Engineer: The target is a chemotaxis phosphatase CheX-like domain-containing protein.

Target sequence: MKAEYANVFIRSAVHVFKKELNINMSRQSLIKKNAPIPGLPVCIILGITGHVRGQVVYSLDKSFAQDITHAMLPNKLPHELKKYINSAVGEIGNMITGQASIELAGQDKIINLTPPAVFTGDQMVVDFLEMPTVSLRLLSEMGMLEINIAIMEEVL

Starting minibinder sequence: MDRNDKLVEFAEELFEEHPEDGDYRVEIDEEDDDYDTVTLYDPNGKELKKATIDADLKLEIVR

The two are predicted to dock like this:
Amino acid sequence: MKAEYANVFIRSAVHVFKKELNINMSRQSLIKKNAPIPGLPVCIILGITGHVRGQVVYSLDKSFAQDITHAMLPNKLPHELKKYINSAVGEIGNMITGQASIELAGQDKIINLTPPAVFTGDQMVVDFLEMPTVSLRLLSEMGMLEINIAIMEEVL
Amino acid sequence: MDRNDKLVEFAEELFEEHPEDGDYRVEIDEEDDDYDTVTLYDPNGKELKKATIDADLKLEIVR
């Protein structure tokens, strides 16, 4: 997978977390992963088609998902946030992937996104079915975001 | 190209040098404004290689 793709997602995630949530993401780890990949308890999946194709999976702990949701909805009480968690983390995934796709498209290229799908559970596993995959780990004081990138340039 | 872009490129080259199975990991540590440290670990957590990159994008293998 091209290093350019990893860099685009790093920049997009840092920007979205700072702009929308006032959360500073720092420290980066890259992991060459063999599928299937263990998922953290909250996973957000988006599909990408067009000039590039594949999937991006964001994963994070429940506590970080709660903190993200609180940052998006600061006027809600803690016990009220539970019902908004899936929509909040789905929107964050959509913002990051949307920002990244704009950079990947440049001028006159077409990239489309699927709506985000949010999965929650323990011991989830993600399988990208032979797609070359890299995982990015971005850290904040509130938690870690793992971005699993399985995308490639469309051949032709 | 900034220093982050160069570090990610170097990480991908390190992964290509280790095609065998297992989760190879690259950690990027920001030491200060002058340089970053890049460390390659094998799937068992053993350090295999360490490098630095400075503000001029000069990459230097430490071990």

Analyst: Every structure and effect discussed here is a computed prediction, with no measurement behind it.

Engineer: Categorise the binder replacement D32F: affinity-enhancing, affinity-reducing, or affinity-neutral.

Analyst: Predicted to be about affinity-neutral, so the starting design remains the incumbent, our best so far. This loop aspartate has no steady contact with the target. The variant cannot be placed reliably, so nothing shows whether phenylalanine finds one.

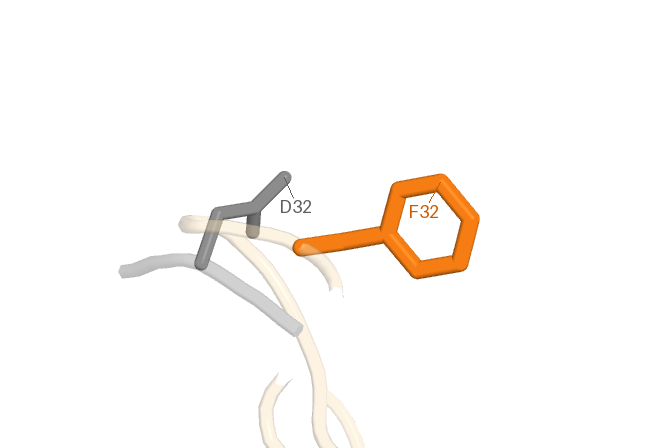
D32F, with the old side chain gray and the new one orange; target residues, blue in close-ups, are too distant to appear here. The close-ups each come from a single predicted structure, whose polar contacts are dashed; the text goes by what most predictions agree on, which may be fewer bonds.

Engineer: Gain, loss or no change from R25W?

Analyst: A predicted loss. R25, in the binder's first strand, rests against target I31. The variant's position is uncertain, but a rigid indole may fit there less easily than a flexible arginine.

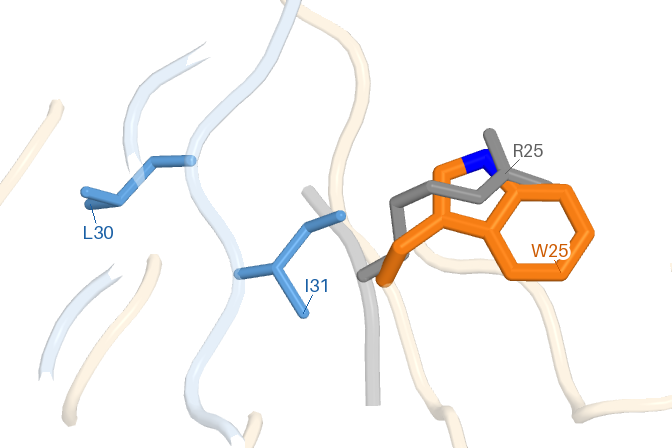
R25W beside target L30 and I31.

Engineer: Label the F15L variant as gain, loss, or neutral with respect to binding.

Analyst: Loss, as modelled. F15, in the binder's first helix, lies against target L30, I31 and K32. No dependable arrangement emerges with leucine, which may be too small to cover that patch.

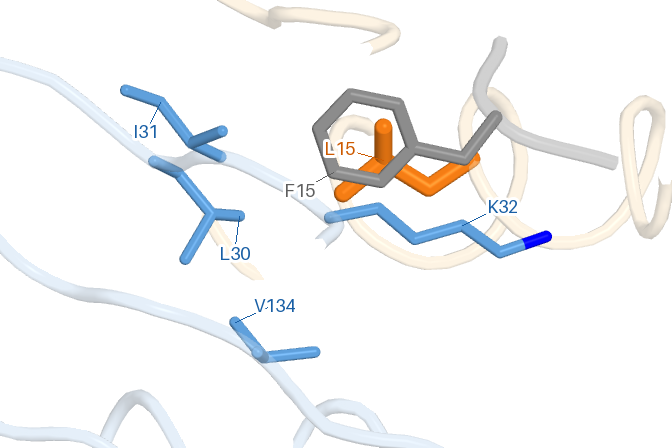
F15L with target L30, I31, K32 and V134.

Engineer: Is H18Y affinity-enhancing, affinity-reducing, or affinity-neutral?

Analyst: Roughly affinity-neutral in the prediction, so histidine stays. Binder loop residue H18 has a backbone hydrogen bond with target K32. Such a bond may tolerate another side chain, though tyrosine's contacts are unresolved.

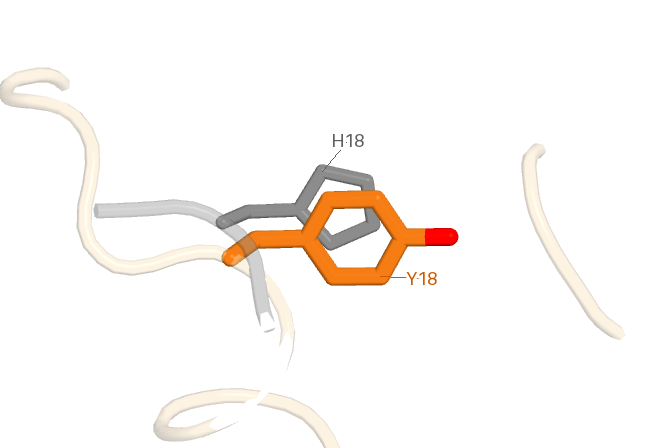
H18Y, with no target residue near enough to draw.

Engineer: Gain, loss or no change from D23W?

Analyst: A computed loss. This binder loop aspartate only grazes target I31 through N34. The variant has no clear placement, and those faint contacts do not explain the result.

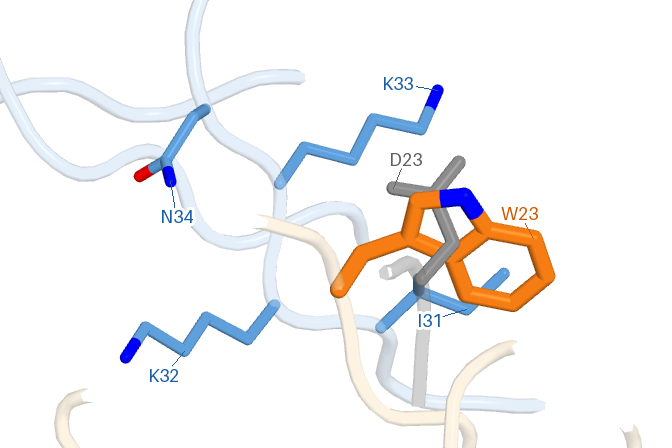
D23W near target I31, K32, K33 and N34.

Engineer: Label the variant combining E27D and I28L: gain, loss, or neutral.

Analyst: A predicted gain, and both enter the incumbent. In the binder's first strand, the shorter D27 gives up glutamate's hydrogen bond to target S29. L28 keeps the backbone pairing with target Q28, while its packing shifts from Q28 to R27. Leucine's different branching may suit that surface, but neither replacement is tested alone.

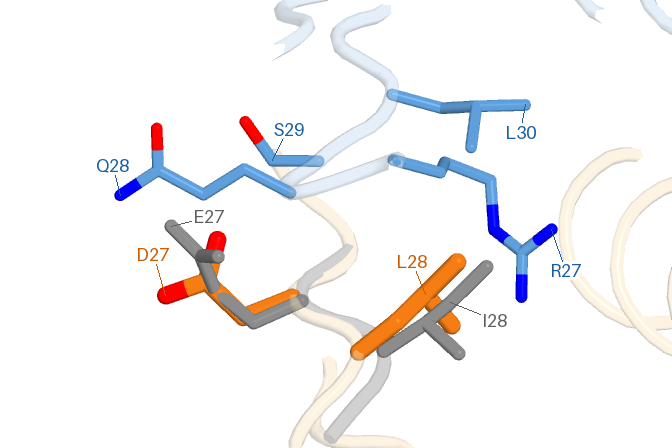
E27D and I28L alongside target R27, Q28, S29 and L30.

Engineer: How would you categorise N4T with F15Y for affinity?

Analyst: Predicted to be strongly affinity-reducing. In the incumbent's first helix, N4 hydrogen-bonds to target R27, and F15 covers target L30 through K32. The variant finds no convincing fit. Threonine may lack reach, or tyrosine's hydroxyl may be awkward to bury.

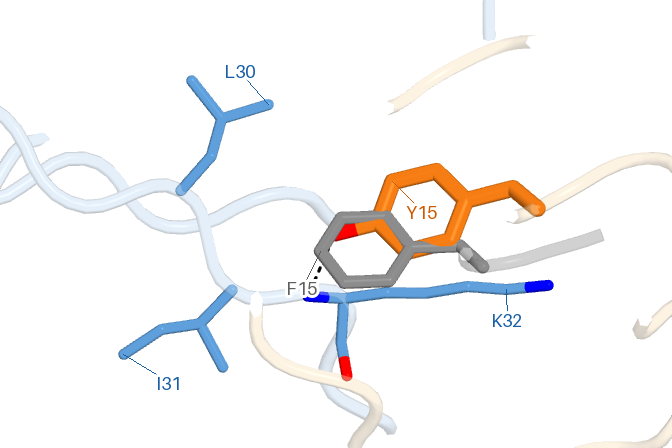
F15Y with target L30, I31 and K32.

Engineer: Gain, loss or no change from V26E?

Analyst: A large predicted loss. Binder V26 pairs backbone to backbone with target L30. Valine favors a strand shape and suits nonpolar neighbors, so charged glutamate may unsettle the pairing, although the variant's geometry is uncertain.

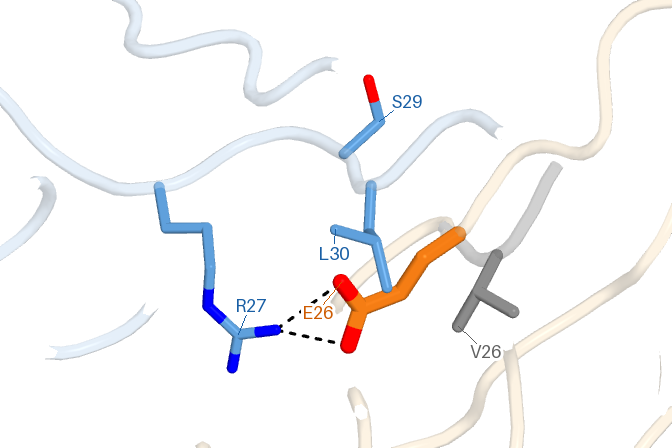
V26E beside target R27, S29 and L30.

Engineer: Label the E20Q and Y24V variant as gain, loss, or neutral.

Analyst: Loss, and the computed drop is large. Binder loop residue E20 has a backbone hydrogen bond with target K32, and binder strand residue Y24 pairs with that lysine's backbone. The variant yields no trustworthy complex. Removing the ring may weaken support for the strand, but E20Q could also contribute.

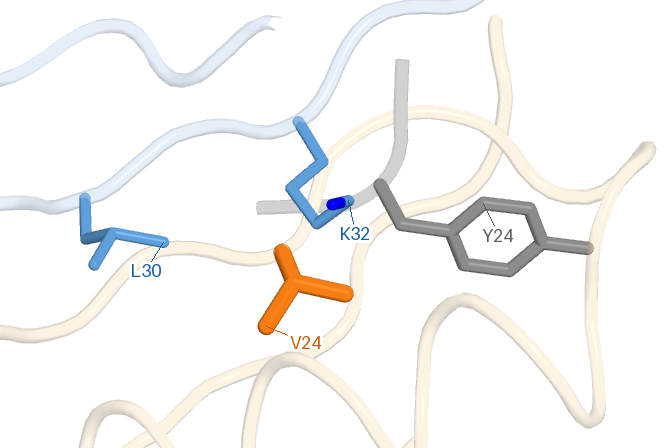
Y24V with target L30 and K32.

Engineer: Categorise A11I with E12K: enhancing, reducing, or neutral.

Analyst: Sharply affinity-reducing, by prediction. In the binder's first helix, A11 just brushes target L30, and E12 leans on target A3. The new contacts are unclear. Isoleucine might crowd the interface, or the added positive charge might repel target K2.

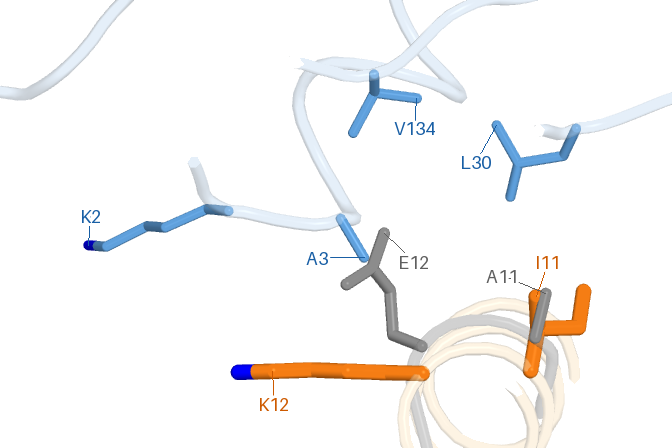
A11I and E12K near target K2, A3, L30 and V134.

Engineer: Gain, loss or no change from D5M with D21S?

Analyst: A modelled loss. Binder helix residue D5 hydrogen-bonds to target N7 and forms a salt bridge with target R11, while binder loop residue D21 hardly reaches target N34. The variant's placement is doubtful. Methionine cannot form that salt bridge, a plausible cause that this pair does not isolate.

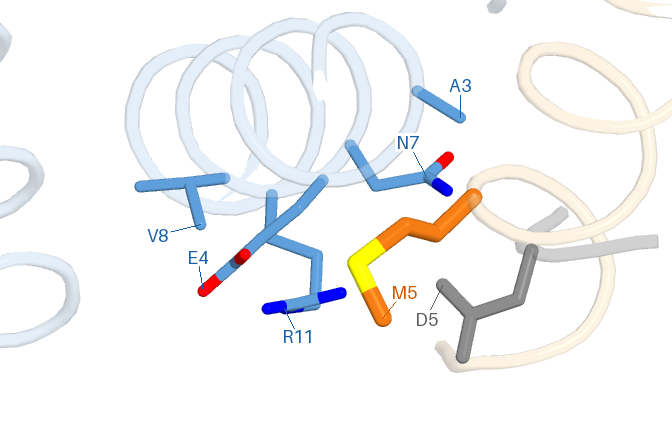
D5M laid onto the earlier design's pose, with target A3, E4, N7, V8 and R11.

Engineer: Label the D23E and Y24W variant as gain, loss, or neutral.

Analyst: A large predicted gain, making it the incumbent. Before the change, binder D23 touches target K33 and hydrogen-bonds to the backbone of N34; the longer E23 instead lies against target I31 and K33. Binder W24 keeps the backbone pairing with target K32 and adds packing against it. A broad indole suits lysine's hydrocarbon stem, though either replacement may be responsible.

Elsewhere, binder F15 gains a backbone hydrogen bond with target K32 as binder E20 loses its own. Binder L28 now reaches target L30, and binder D36 forms a salt bridge with target R27.

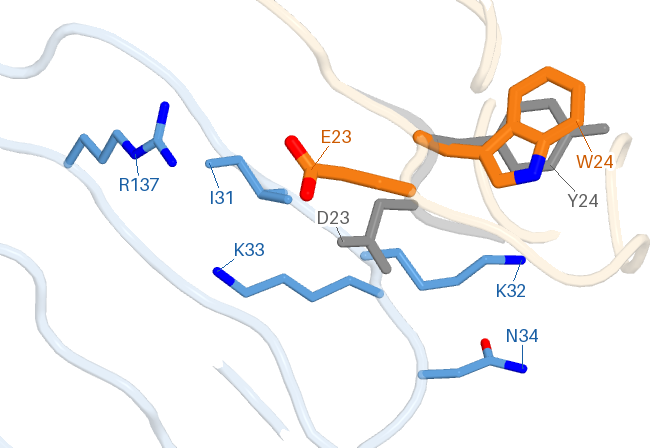
D23E and Y24W with target I31, K32, K33, N34 and R137.

Engineer: Which affinity category fits N4Q with R25I?

Analyst: Affinity-reducing, as computed, so neither is kept. Binder Q4 trades asparagine's hydrogen bond with target R27 for one with target Q28, and touches target N7. Binder I25 still meets target I31. Binder E23 gains a salt bridge to target R137, but binder F15 loses its hydrogen bond with target K32, and binder L28 and D36 lose their contacts with target R27. Loosening around that arginine may outweigh the additions.

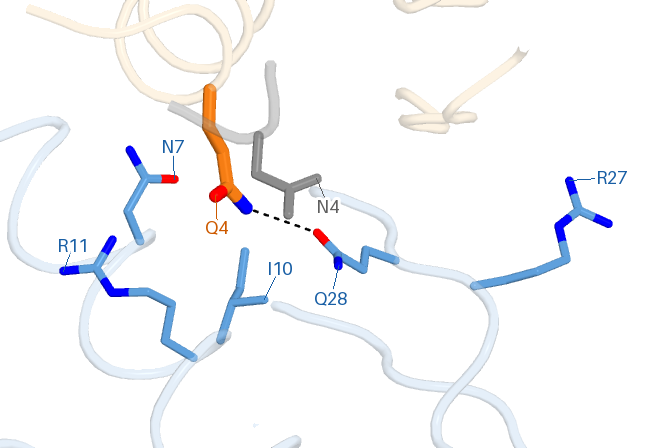
N4Q among target N7, I10, R11, R27 and Q28.

Engineer: Gain, loss or no change from V26K?

Analyst: A large loss is predicted. The incumbent's V26 still pairs with the backbone of target L30, whereas the variant has no well-defined fit. Since glutamate also fares badly, the likely problem is exchanging a compact, nonpolar strand former for a long side chain of either charge.

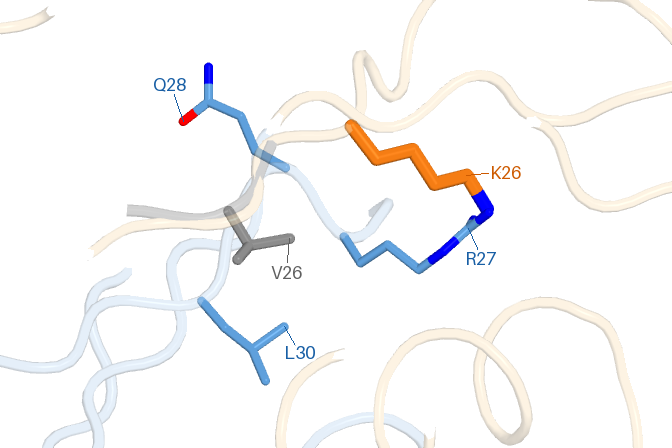
V26K laid onto the earlier design's pose, with target R27, Q28 and L30.

Engineer: Label the E12F variant as gain, loss, or neutral.

Analyst: A computed gain, and F12 joins the incumbent. Where glutamate meets only target A3, this binder helix position now spreads across target M1, K2, A3, A6, L30 and V134. That largely nonpolar patch probably suits a ring better than a charge. Binder D5 also gains packing against target N7, while binder V8 loses contact with target A3.

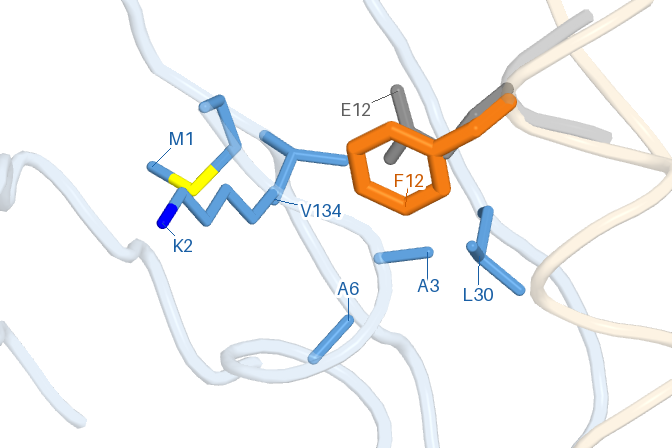
E12F with target M1, K2, A3, A6, L30 and V134.

Engineer: Categorise L7V: affinity-enhancing, affinity-reducing, or affinity-neutral.

Analyst: Predicted to be affinity-enhancing, so it is carried forward. Both side chains at this binder helix position only skim target R27, so direct contact does not explain it. Binder N4 gains a backbone hydrogen bond with target R27, and binder V8 leaves target L30, suggesting that the smaller valine lets the helix settle differently.

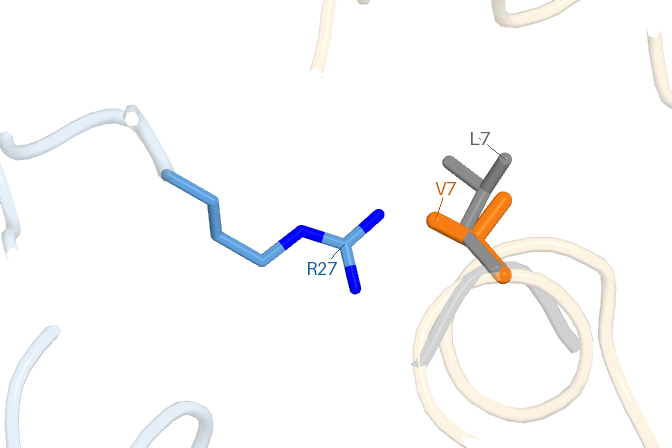
L7V near target R27.

Engineer: Which design is best overall?

Analyst: The one carrying L7V, E12F, D23E, Y24W, E27D and I28L. It is predicted to bind far better than the start, with a confidently modelled interface.

Final sequence: MDRNDKVVEFAFELFEEHPEDGEWRVDLDEEDDDYDTVTLYDPNGKELKKATIDADLKLEIVR

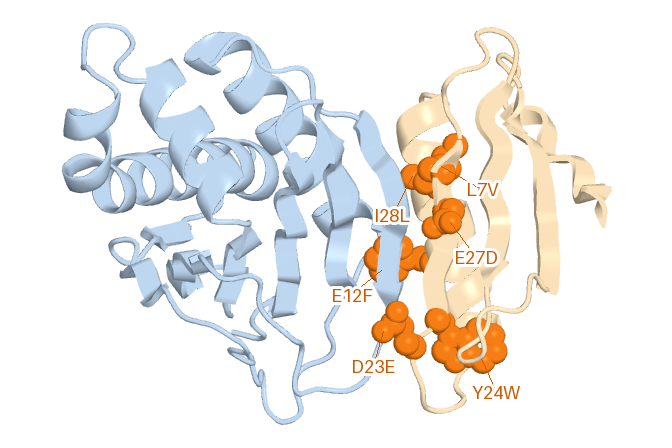
The whole final complex, with the target pale blue, the binder pale orange and side chains that differ from the start as orange spheres.

Engineer: What does this target want from a binder?

Analyst: The predictions favor a binder strand whose positions 24, 26 and 28 pair with the backbones of target K32, L30 and Q28. They favor compact, nonpolar valine at 26 and retaining arginine at 25. Tryptophan at 24 with glutamate at 23, and leucine at 28 with aspartate at 27, are supported only as pairs.

On the binder helix, they favor phenylalanines at 12 and 15 to cover the surface around target L30, and valine over leucine at 7. Polar N4 and acidic D5 supply the bonds to target R27, N7 and R11.

They disfavor either charge at binder position 26, leucine at 15, and tryptophan at 23 or 25. Variants containing F15Y, Y24V, E12K, D5M or a replacement of N4 are also predicted to bind worse, although each carries another replacement that may share the blame.